Q: The target is a DUF1795 domain-containing protein from a Planctomycetales bacterium: MPAQYEKQELRFQYPDNWTLADEQWDEWPHVVSVQSPSGAFWTVHSYPPGSDPQALTQEVLQTLRQEYGDVDSDVVVEDLLGNQAVGYGMDFYCLDFVVSAQTLAVTIGNATLLFVYQAEMREFGDLLPVFRAMMFSVAQSLP

The starting nanobody is: EVQLVESGGGLVQAGGSLRLSCVASGIDVYFSWIAWYRQPPGNERDWVATIHLFVTRYADSVKGRFTVSRDNAKNTLYLQMNSLEPEDTATYYCWDGFNRIWGQGTLVTVSS

Co-folded model of the target and the binder:
Amino acid sequence: MPAQYEKQELRFQYPDNWTLADEQWDEWPHVVSVQSPSGAFWTVHSYPPGSDPQALTQEVLQTLRQEYGDVDSDVVVEDLLGNQAVGYGMDFYCLDFVVSAQTLAVTIGNATLLFVYQAEMREFGDLLPVFRAMMFSVAQSLP
Amino acid sequence: EVQLVESGGGLVQAGGSLRLSCVASGIDVYFSWIAWYRQPPGNERDWVATIHLFVTRYADSVKGRFTVSRDNAKNTLYLQMNSLEPEDTATYYCWDGFNRIWGQGTLVTVSS
Repeated sequence: MPAQYEKQELRFQYPDNWTLADEQWDEWPHVVSVQSPSGAFWTVHSYPPGSDPQALTQEVLQTLRQEYGDVDSDVVVEDLLGNQAVGYGMDFYCLDFVVSAQTLAVTIGNATLLFVYQAEMREFGDLLPVFRAMMFSVAQSLP
Repeated sequence: EVQLVESGGGLVQAGGSLRLSCVASGIDVYFSWIAWYRQPPGNERDWVATIHLFVTRYADSVKGRFTVSRDNAKNTLYLQMNSLEPEDTATYYCWDGFNRIWGQGTLVTVSS
């Protein structure tokens, strides 16, 4: 059975064996993250309208390059209930293994959402449907 | 096995500065949900700052004076504390929000 998260404008379902972290912040952005038992991450950031989705995903890519250096990237597009989320797929070395990550951002109604998720490269393909289901769950719950 | 080890505490005059370190093992500090807390003598632990990915948050009492950062190559977080006040006297702890693990703490004493 999936677990459910609901605070402020963020509402979504996630696997009940994943661990959730959040804090009750009065300031933007509102951030919630979940971690799989294998150490993969999925995070959603919520910003007020007027935030630029492209600027947010570019900041993620830039920050990862600053932290990890050599980051391979490609443009990624996903459809979330008729809303086009755009961003990057990214691959980089973390210690002795390759991490695959994606970042996507989209404005739906009065919220601008930024998603960032990652897993070890060999696991990423298996977890991608789970990451997408959680993104869909957030999008579905917005007005 | 997840472990967090704080260091860098000590005695400092009011108005001074200190930098605390939190060395992590068993986790990657960039993708982790890491926070600094402090426990003043005789009081409960108070939240100080959180870092996750590129988002940082600070308690109102430390905004503008404290800065959290990390060095992924050393798998280490830092808390830079400037303009220290006697009210900042506390044992400072790292916290990993996913594994729910505390470090052992490092004592900061700010004298007037």

How does it sit?

A: All structures and outcomes here are computed, not measured. Numbered sequentially, the binder's Tyr30, Phe31 and Trp33 in CDR1 span a target helix and neighboring strands. CDR2 covers strands and reaches the loop around target Trp25, while CDR3 lays Phe98 across the strands.

Q: What about asparagine in place of His52 and tyrosine in place of Arg57?

A: His52 hydrogen-bonds to target Thr43, and Arg57 to the loop's backbone. The mutant ranks worse. No reliable pose emerges, so neither mutation can be singled out.

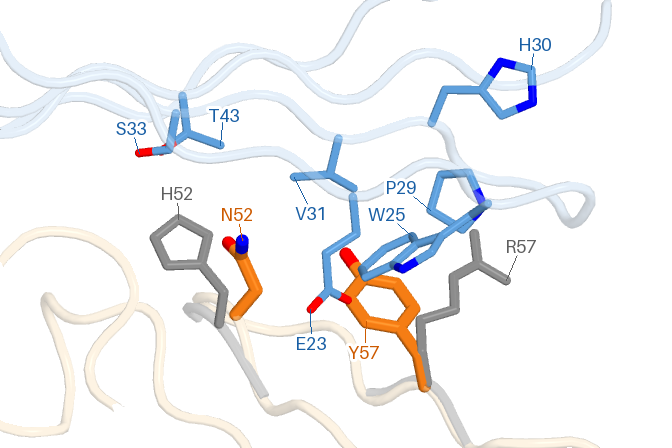
Asn52 and Tyr57 are overlaid on the earlier pose near target Trp25, Pro29 and Thr43, with old side chains gray, new ones orange and target residues blue. These views use one predicted model apiece and draw its polar contacts as dashes; only those that persist from model to model count as bonds in the text.

Q: Glycine in place of Thr50 and aspartate in place of Phe98?

A: Thr50 hydrogen-bonds to target Glu23; Phe98 covers target Ala21, Val34 and Phe41. Predicted affinity falls. The placement is uncertain, but burying a charge on that largely nonpolar patch may be costly.

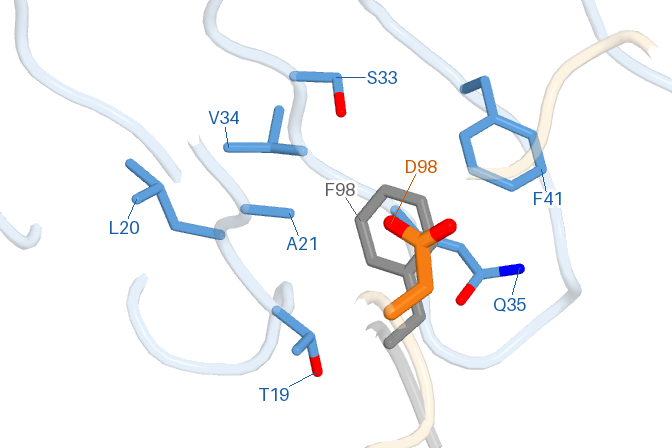
Aspartate in place of Phe98 is shown with target Ala21, Val34 and Phe41.

Q: Valine in place of Thr50 and tyrosine in place of Phe98?

A: The same contacts are at stake, and predicted affinity is lower. Without a dependable pose, either removing threonine's hydroxyl or adding tyrosine's could be responsible.

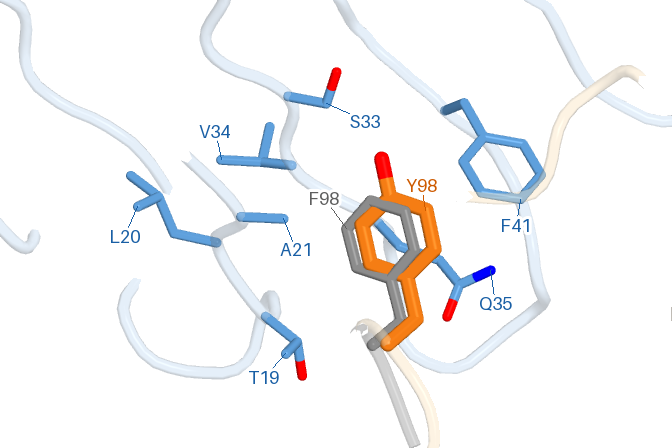
Tyrosine in place of Phe98 appears with target Thr19, Gln35 and Phe41.

Q: Arginine in place of Leu53 and glycine in place of Arg100?

A: Leu53 rests against target Thr43 and Val116, while Arg100 grazes target Leu20. The pair is computed to be unfavorable. No clear pose results; arginine may be too long and polar for leucine's niche.

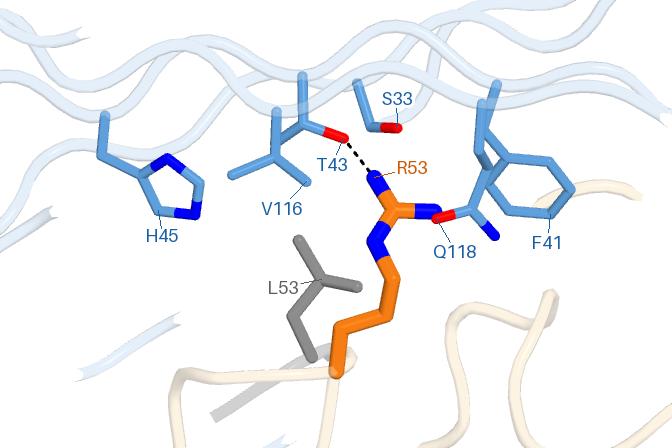
Arginine in place of Leu53 is drawn with target Thr43, His45 and Val116.

Q: Lysine in place of Trp33 and tyrosine in place of Val55?

A: Trp33 spreads over target Ala21, Glu23, Trp25 and Val31, and Val55 meets target Pro29 and Val31. This mutant ranks worse and cannot be placed reliably. Lysine probably cannot replace the broad indole surface, though tyrosine might also crowd the loop.

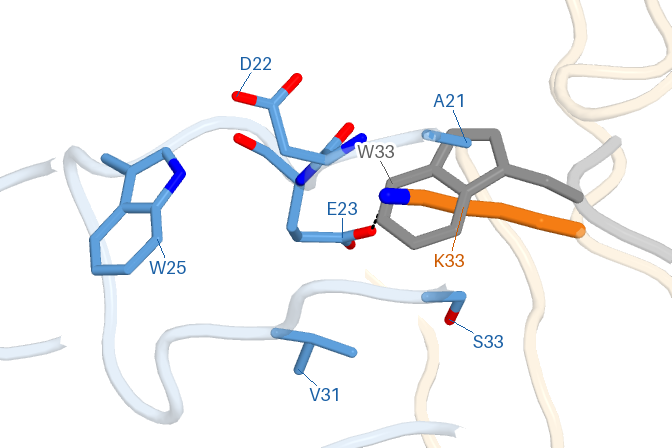
Lysine in place of Trp33 is shown with target Glu23, Trp25 and Val31.

Q: Phenylalanine in place of Tyr30 and leucine in place of Phe54?

A: Tyr30 lies along target Thr63, Leu64, Glu67 and Tyr68; Phe54 touches target His45, Glu59, Val60 and Leu114. Predicted affinity rises, making this the baseline for further mutations. Phe30 keeps the same partners, suggesting the hydroxyl is dispensable. Leu54 meets target Glu59, Val60 and Thr63, perhaps fitting the helix more easily, but their contributions are not separated.

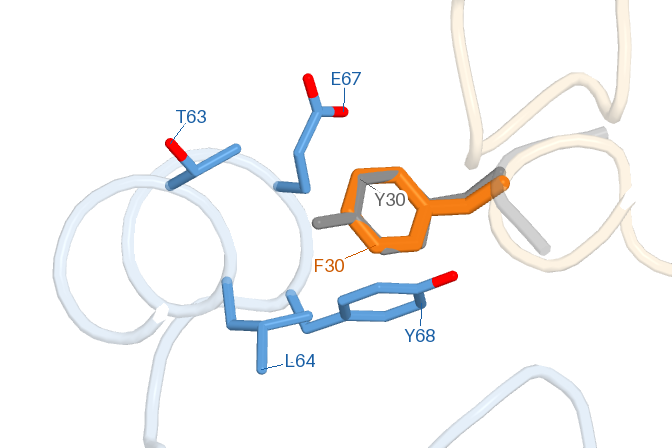
Phenylalanine in place of Tyr30 appears with target Thr63, Leu64, Glu67 and Tyr68.

Q: Leucine in place of Phe31 and leucine in place of Gly97?

A: Phe31 nestles among target Phe41, Tyr68 and Phe92, while Gly97 skims target Ala21. Predicted affinity is lower than the baseline's. Leu97 gains contact with that alanine, but Leu31 hardly reaches the aromatic cluster, which probably needs a ring to fill it.

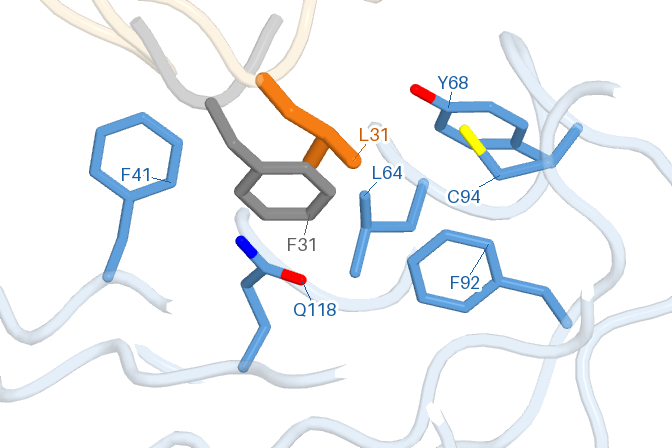
Leucine in place of Phe31 is drawn with target Phe41, Tyr68 and Phe92.

Q: Leucine in place of Asp28 and phenylalanine in place of Leu53?

A: Asp28 hydrogen-bonds to target Tyr68 and touches target Cys94; Leu53 meets target His45 and Val116. Predicted affinity is about unchanged, so the baseline stays. Leu28 contacts target Cys94, Leu95 and Phe97, and Phe53 target Val60 and Val116. New nonpolar contact may simply offset what is lost.

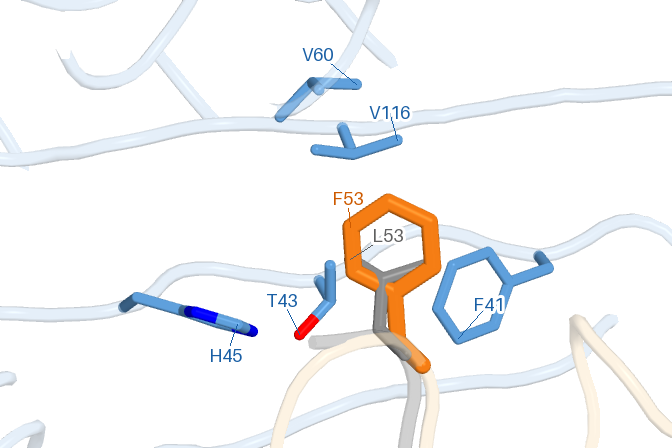
Phenylalanine in place of Leu53 is shown with target His45, Val60 and Val116.

Q: Isoleucine in place of Asp28 and asparagine in place of His52?

A: Asp28 sits as before, and His52 hydrogen-bonds to target Ser33 and Thr43. The mutant ranks better and becomes the baseline. Ile28 leans on target Cys94 and Phe97, while Asn52 hydrogen-bonds to target Ser33 and His45. The compact amide may suit these polar strand residues, although either mutation could supply the gain. Its earlier setback may therefore reflect the accompanying Tyr57.

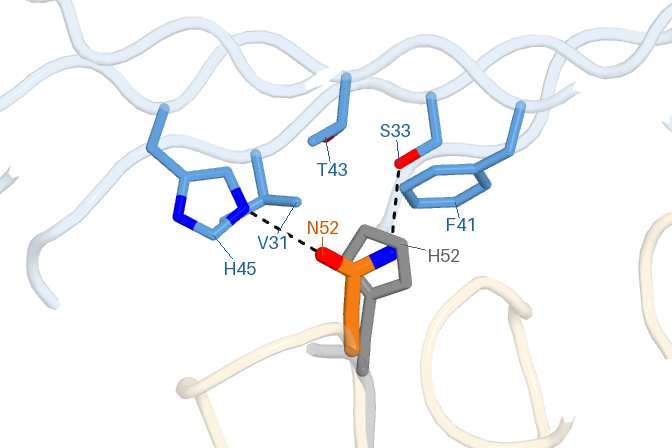
Asparagine in place of His52 appears with target Ser33, Thr43 and His45.

Q: Asparagine in place of Ile28 and isoleucine in place of Leu54?

A: Ile28 touches target Cys94 and Phe97, and Leu54 the target helix. This ranks about level, leaving the baseline in place. Asn28 hydrogen-bonds to target Tyr68, and Ile54 keeps leucine's partners. Position 28 seems to accept either polar or nonpolar contact.

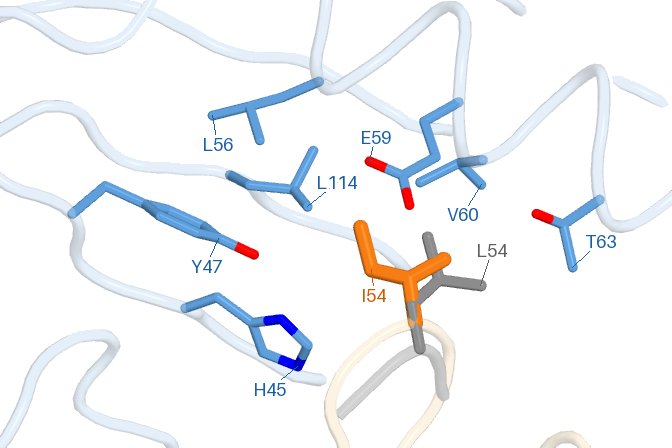
Isoleucine in place of Leu54 is drawn with target Glu59, Val60 and Thr63.

Q: Aspartate in place of Val55 and lysine in place of Arg57?

A: Val55 touches target Pro29, Val31 and His45; Arg57 forms a salt bridge with target Glu27 and bonds to the loop's backbone. Predicted affinity is higher, and both mutations join the baseline. Asp55 hydrogen-bonds to target His45 and Tyr47. Lys57 lies against target Trp25 and bonds to the backbone of target Glu27 and Trp28. Together these interactions plausibly outweigh the lost salt bridging.

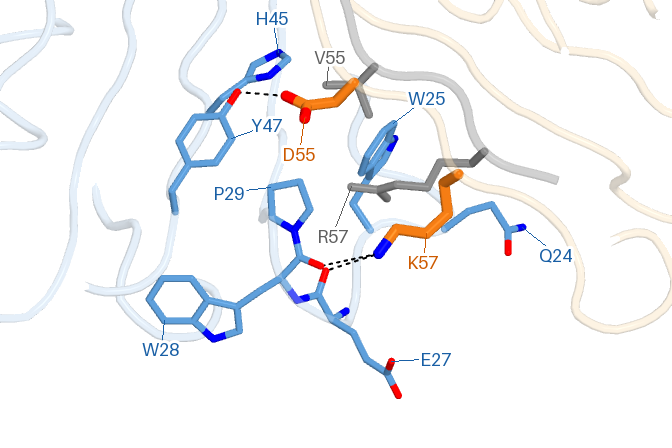
Asp55 and Lys57 replace valine and arginine near target Trp25, Glu27, His45 and Tyr47.

Q: Phenylalanine in place of Leu54 and methionine in place of Phe98?

A: Leu54 meets target Glu59 and Val60, and Phe98 covers its strand patch. Predicted affinity falls sharply. Phe54 adds target Leu56 and Leu114, Met98 loses target Thr19, and binder Trp33 and Thr50 lose target Trp25. Extra bulk may shift the binder, or flexible methionine may cover the strands less well than a flat ring.

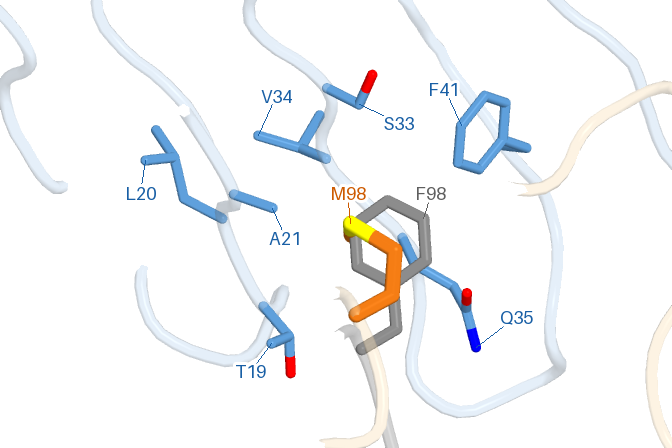
Methionine in place of Phe98 is shown with target Thr19, Val34 and Phe41.

Q: Isoleucine in place of Phe30 and glutamine in place of Lys57?

A: Phe30 rests on target Thr63 and Leu64, while Lys57 holds the target loop. The mutant ranks far worse. Ile30 touches target Tyr68 instead, Gln57 only brushes the loop, and Asn52 loses its bond to target Ser33. Loosening both helix and loop contacts likely explains the drop.

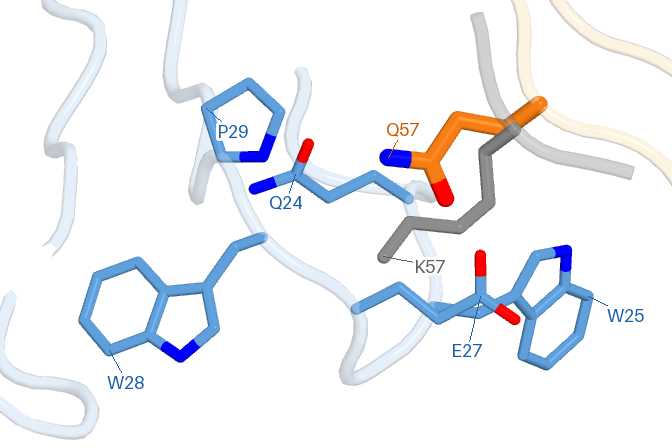
Glutamine in place of Lys57 appears with target Trp25, Glu27 and Trp28.

Q: Isoleucine in place of Phe31 and tyrosine in place of Phe98?

A: Both rings touch target Phe41, and Phe31 also meets target Leu64, Phe92 and Gln118. The combination is computed to be strongly unfavorable, with no trustworthy pose. Isoleucine may underfill the aromatic cluster, and tyrosine's hydroxyl may lack room.

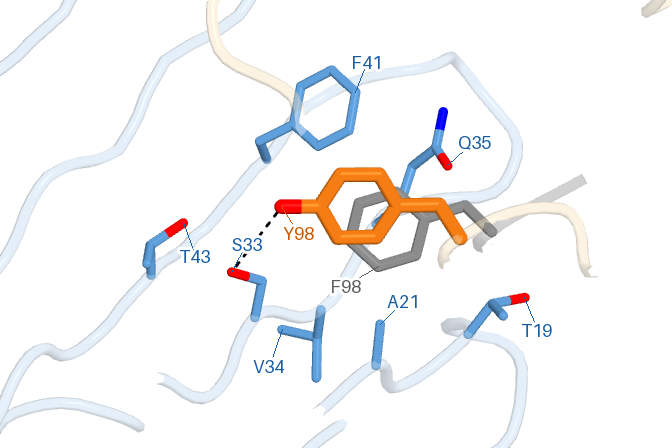
Tyrosine in place of Phe98 is drawn with target Ser33, Gln35 and Phe41.

Q: Lysine in place of Asn52 and serine in place of Thr56?

A: Asn52 bonds to target Ser33 and His45, whereas Thr56 just grazes target Trp25. Predicted affinity is much lower. Lys52 trades those hydrogen bonds for a salt bridge to target Glu23, and Ser56 makes no lasting contact. The charge pair seems a poor substitute for a short, well-placed amide.

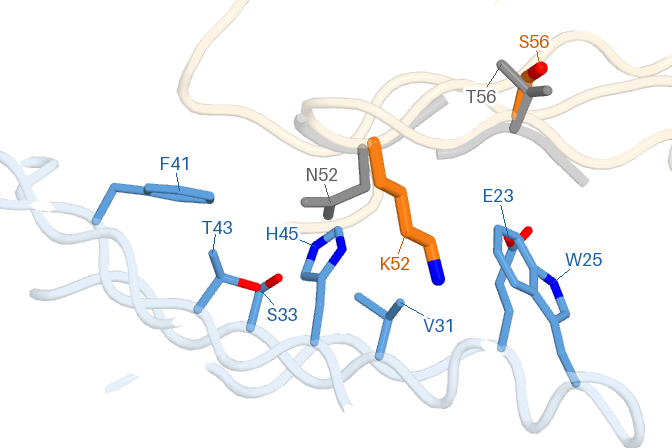
Lys52 and Ser56 replace asparagine and threonine, shown with target Glu23, Trp25, Ser33 and His45.

Q: Isoleucine in place of Leu54 and valine in place of Asp55?

A: Leu54 sits on the target helix, and Asp55 bonds to target His45 and Tyr47. Predicted affinity falls. Ile54 adds target Thr63 and Leu114, while Val55 touches target Pro29, Val31 and His45 without hydrogen bonding. Since Ile54 appears tolerated in an earlier pairing, losing aspartate is the likelier cause.

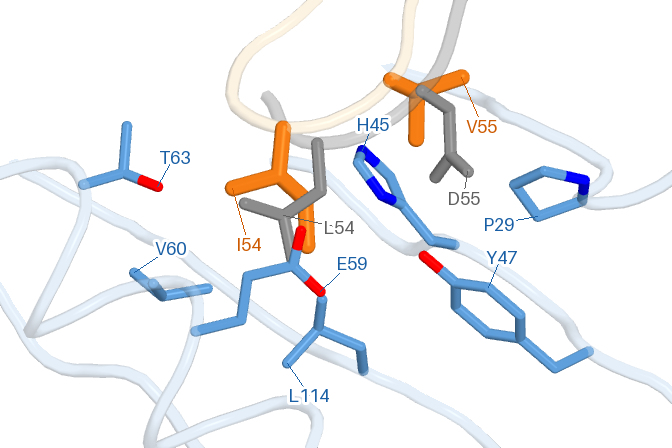
Ile54 and Val55 replace leucine and aspartate near target His45, Tyr47 and Val60.

Q: Which design ranks best overall?

A: The one carrying Ile28, Phe30, Asn52, Leu54, Asp55 and Lys57, which ranks far better than the start: EVQLVESGGGLVQAGGSLRLSCVASGIIVFFSWIAWYRQPPGNERDWVATINLLDTKYADSVKGRFTVSRDNAKNTLYLQMNSLEPEDTATYYCWDGFNRIWGQGTLVTVSS

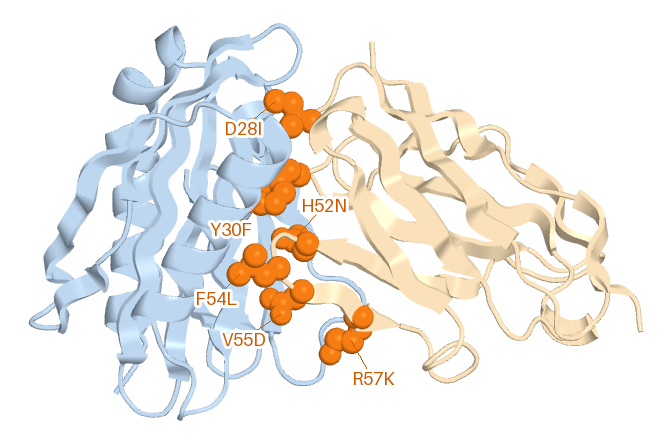
The final complex shows the target in pale blue and the binder in pale orange, with changed side chains as orange spheres.

Q: What does this target want from a binder?

A: The predictions favor aromatic coverage of the strands by binder Phe31, Trp33 and Phe98, with nonpolar Leu53 alongside and Phe30 and Leu54 against the helix. They also favor well-placed polar groups in CDR2: Asn52 for target Ser33 and His45, Asp55 for target His45 and Tyr47, and Lys57 for the loop's backbone. Binder position 28 looks permissive.

Because the mutations come in pairs, individual preferences remain inferences. On the binder, the predictions argue against giving up the rings at 30, 31 and 33, replacing Phe98 even with tyrosine, putting long positive side chains at 52 or 53, and using glutamine or tyrosine at 57.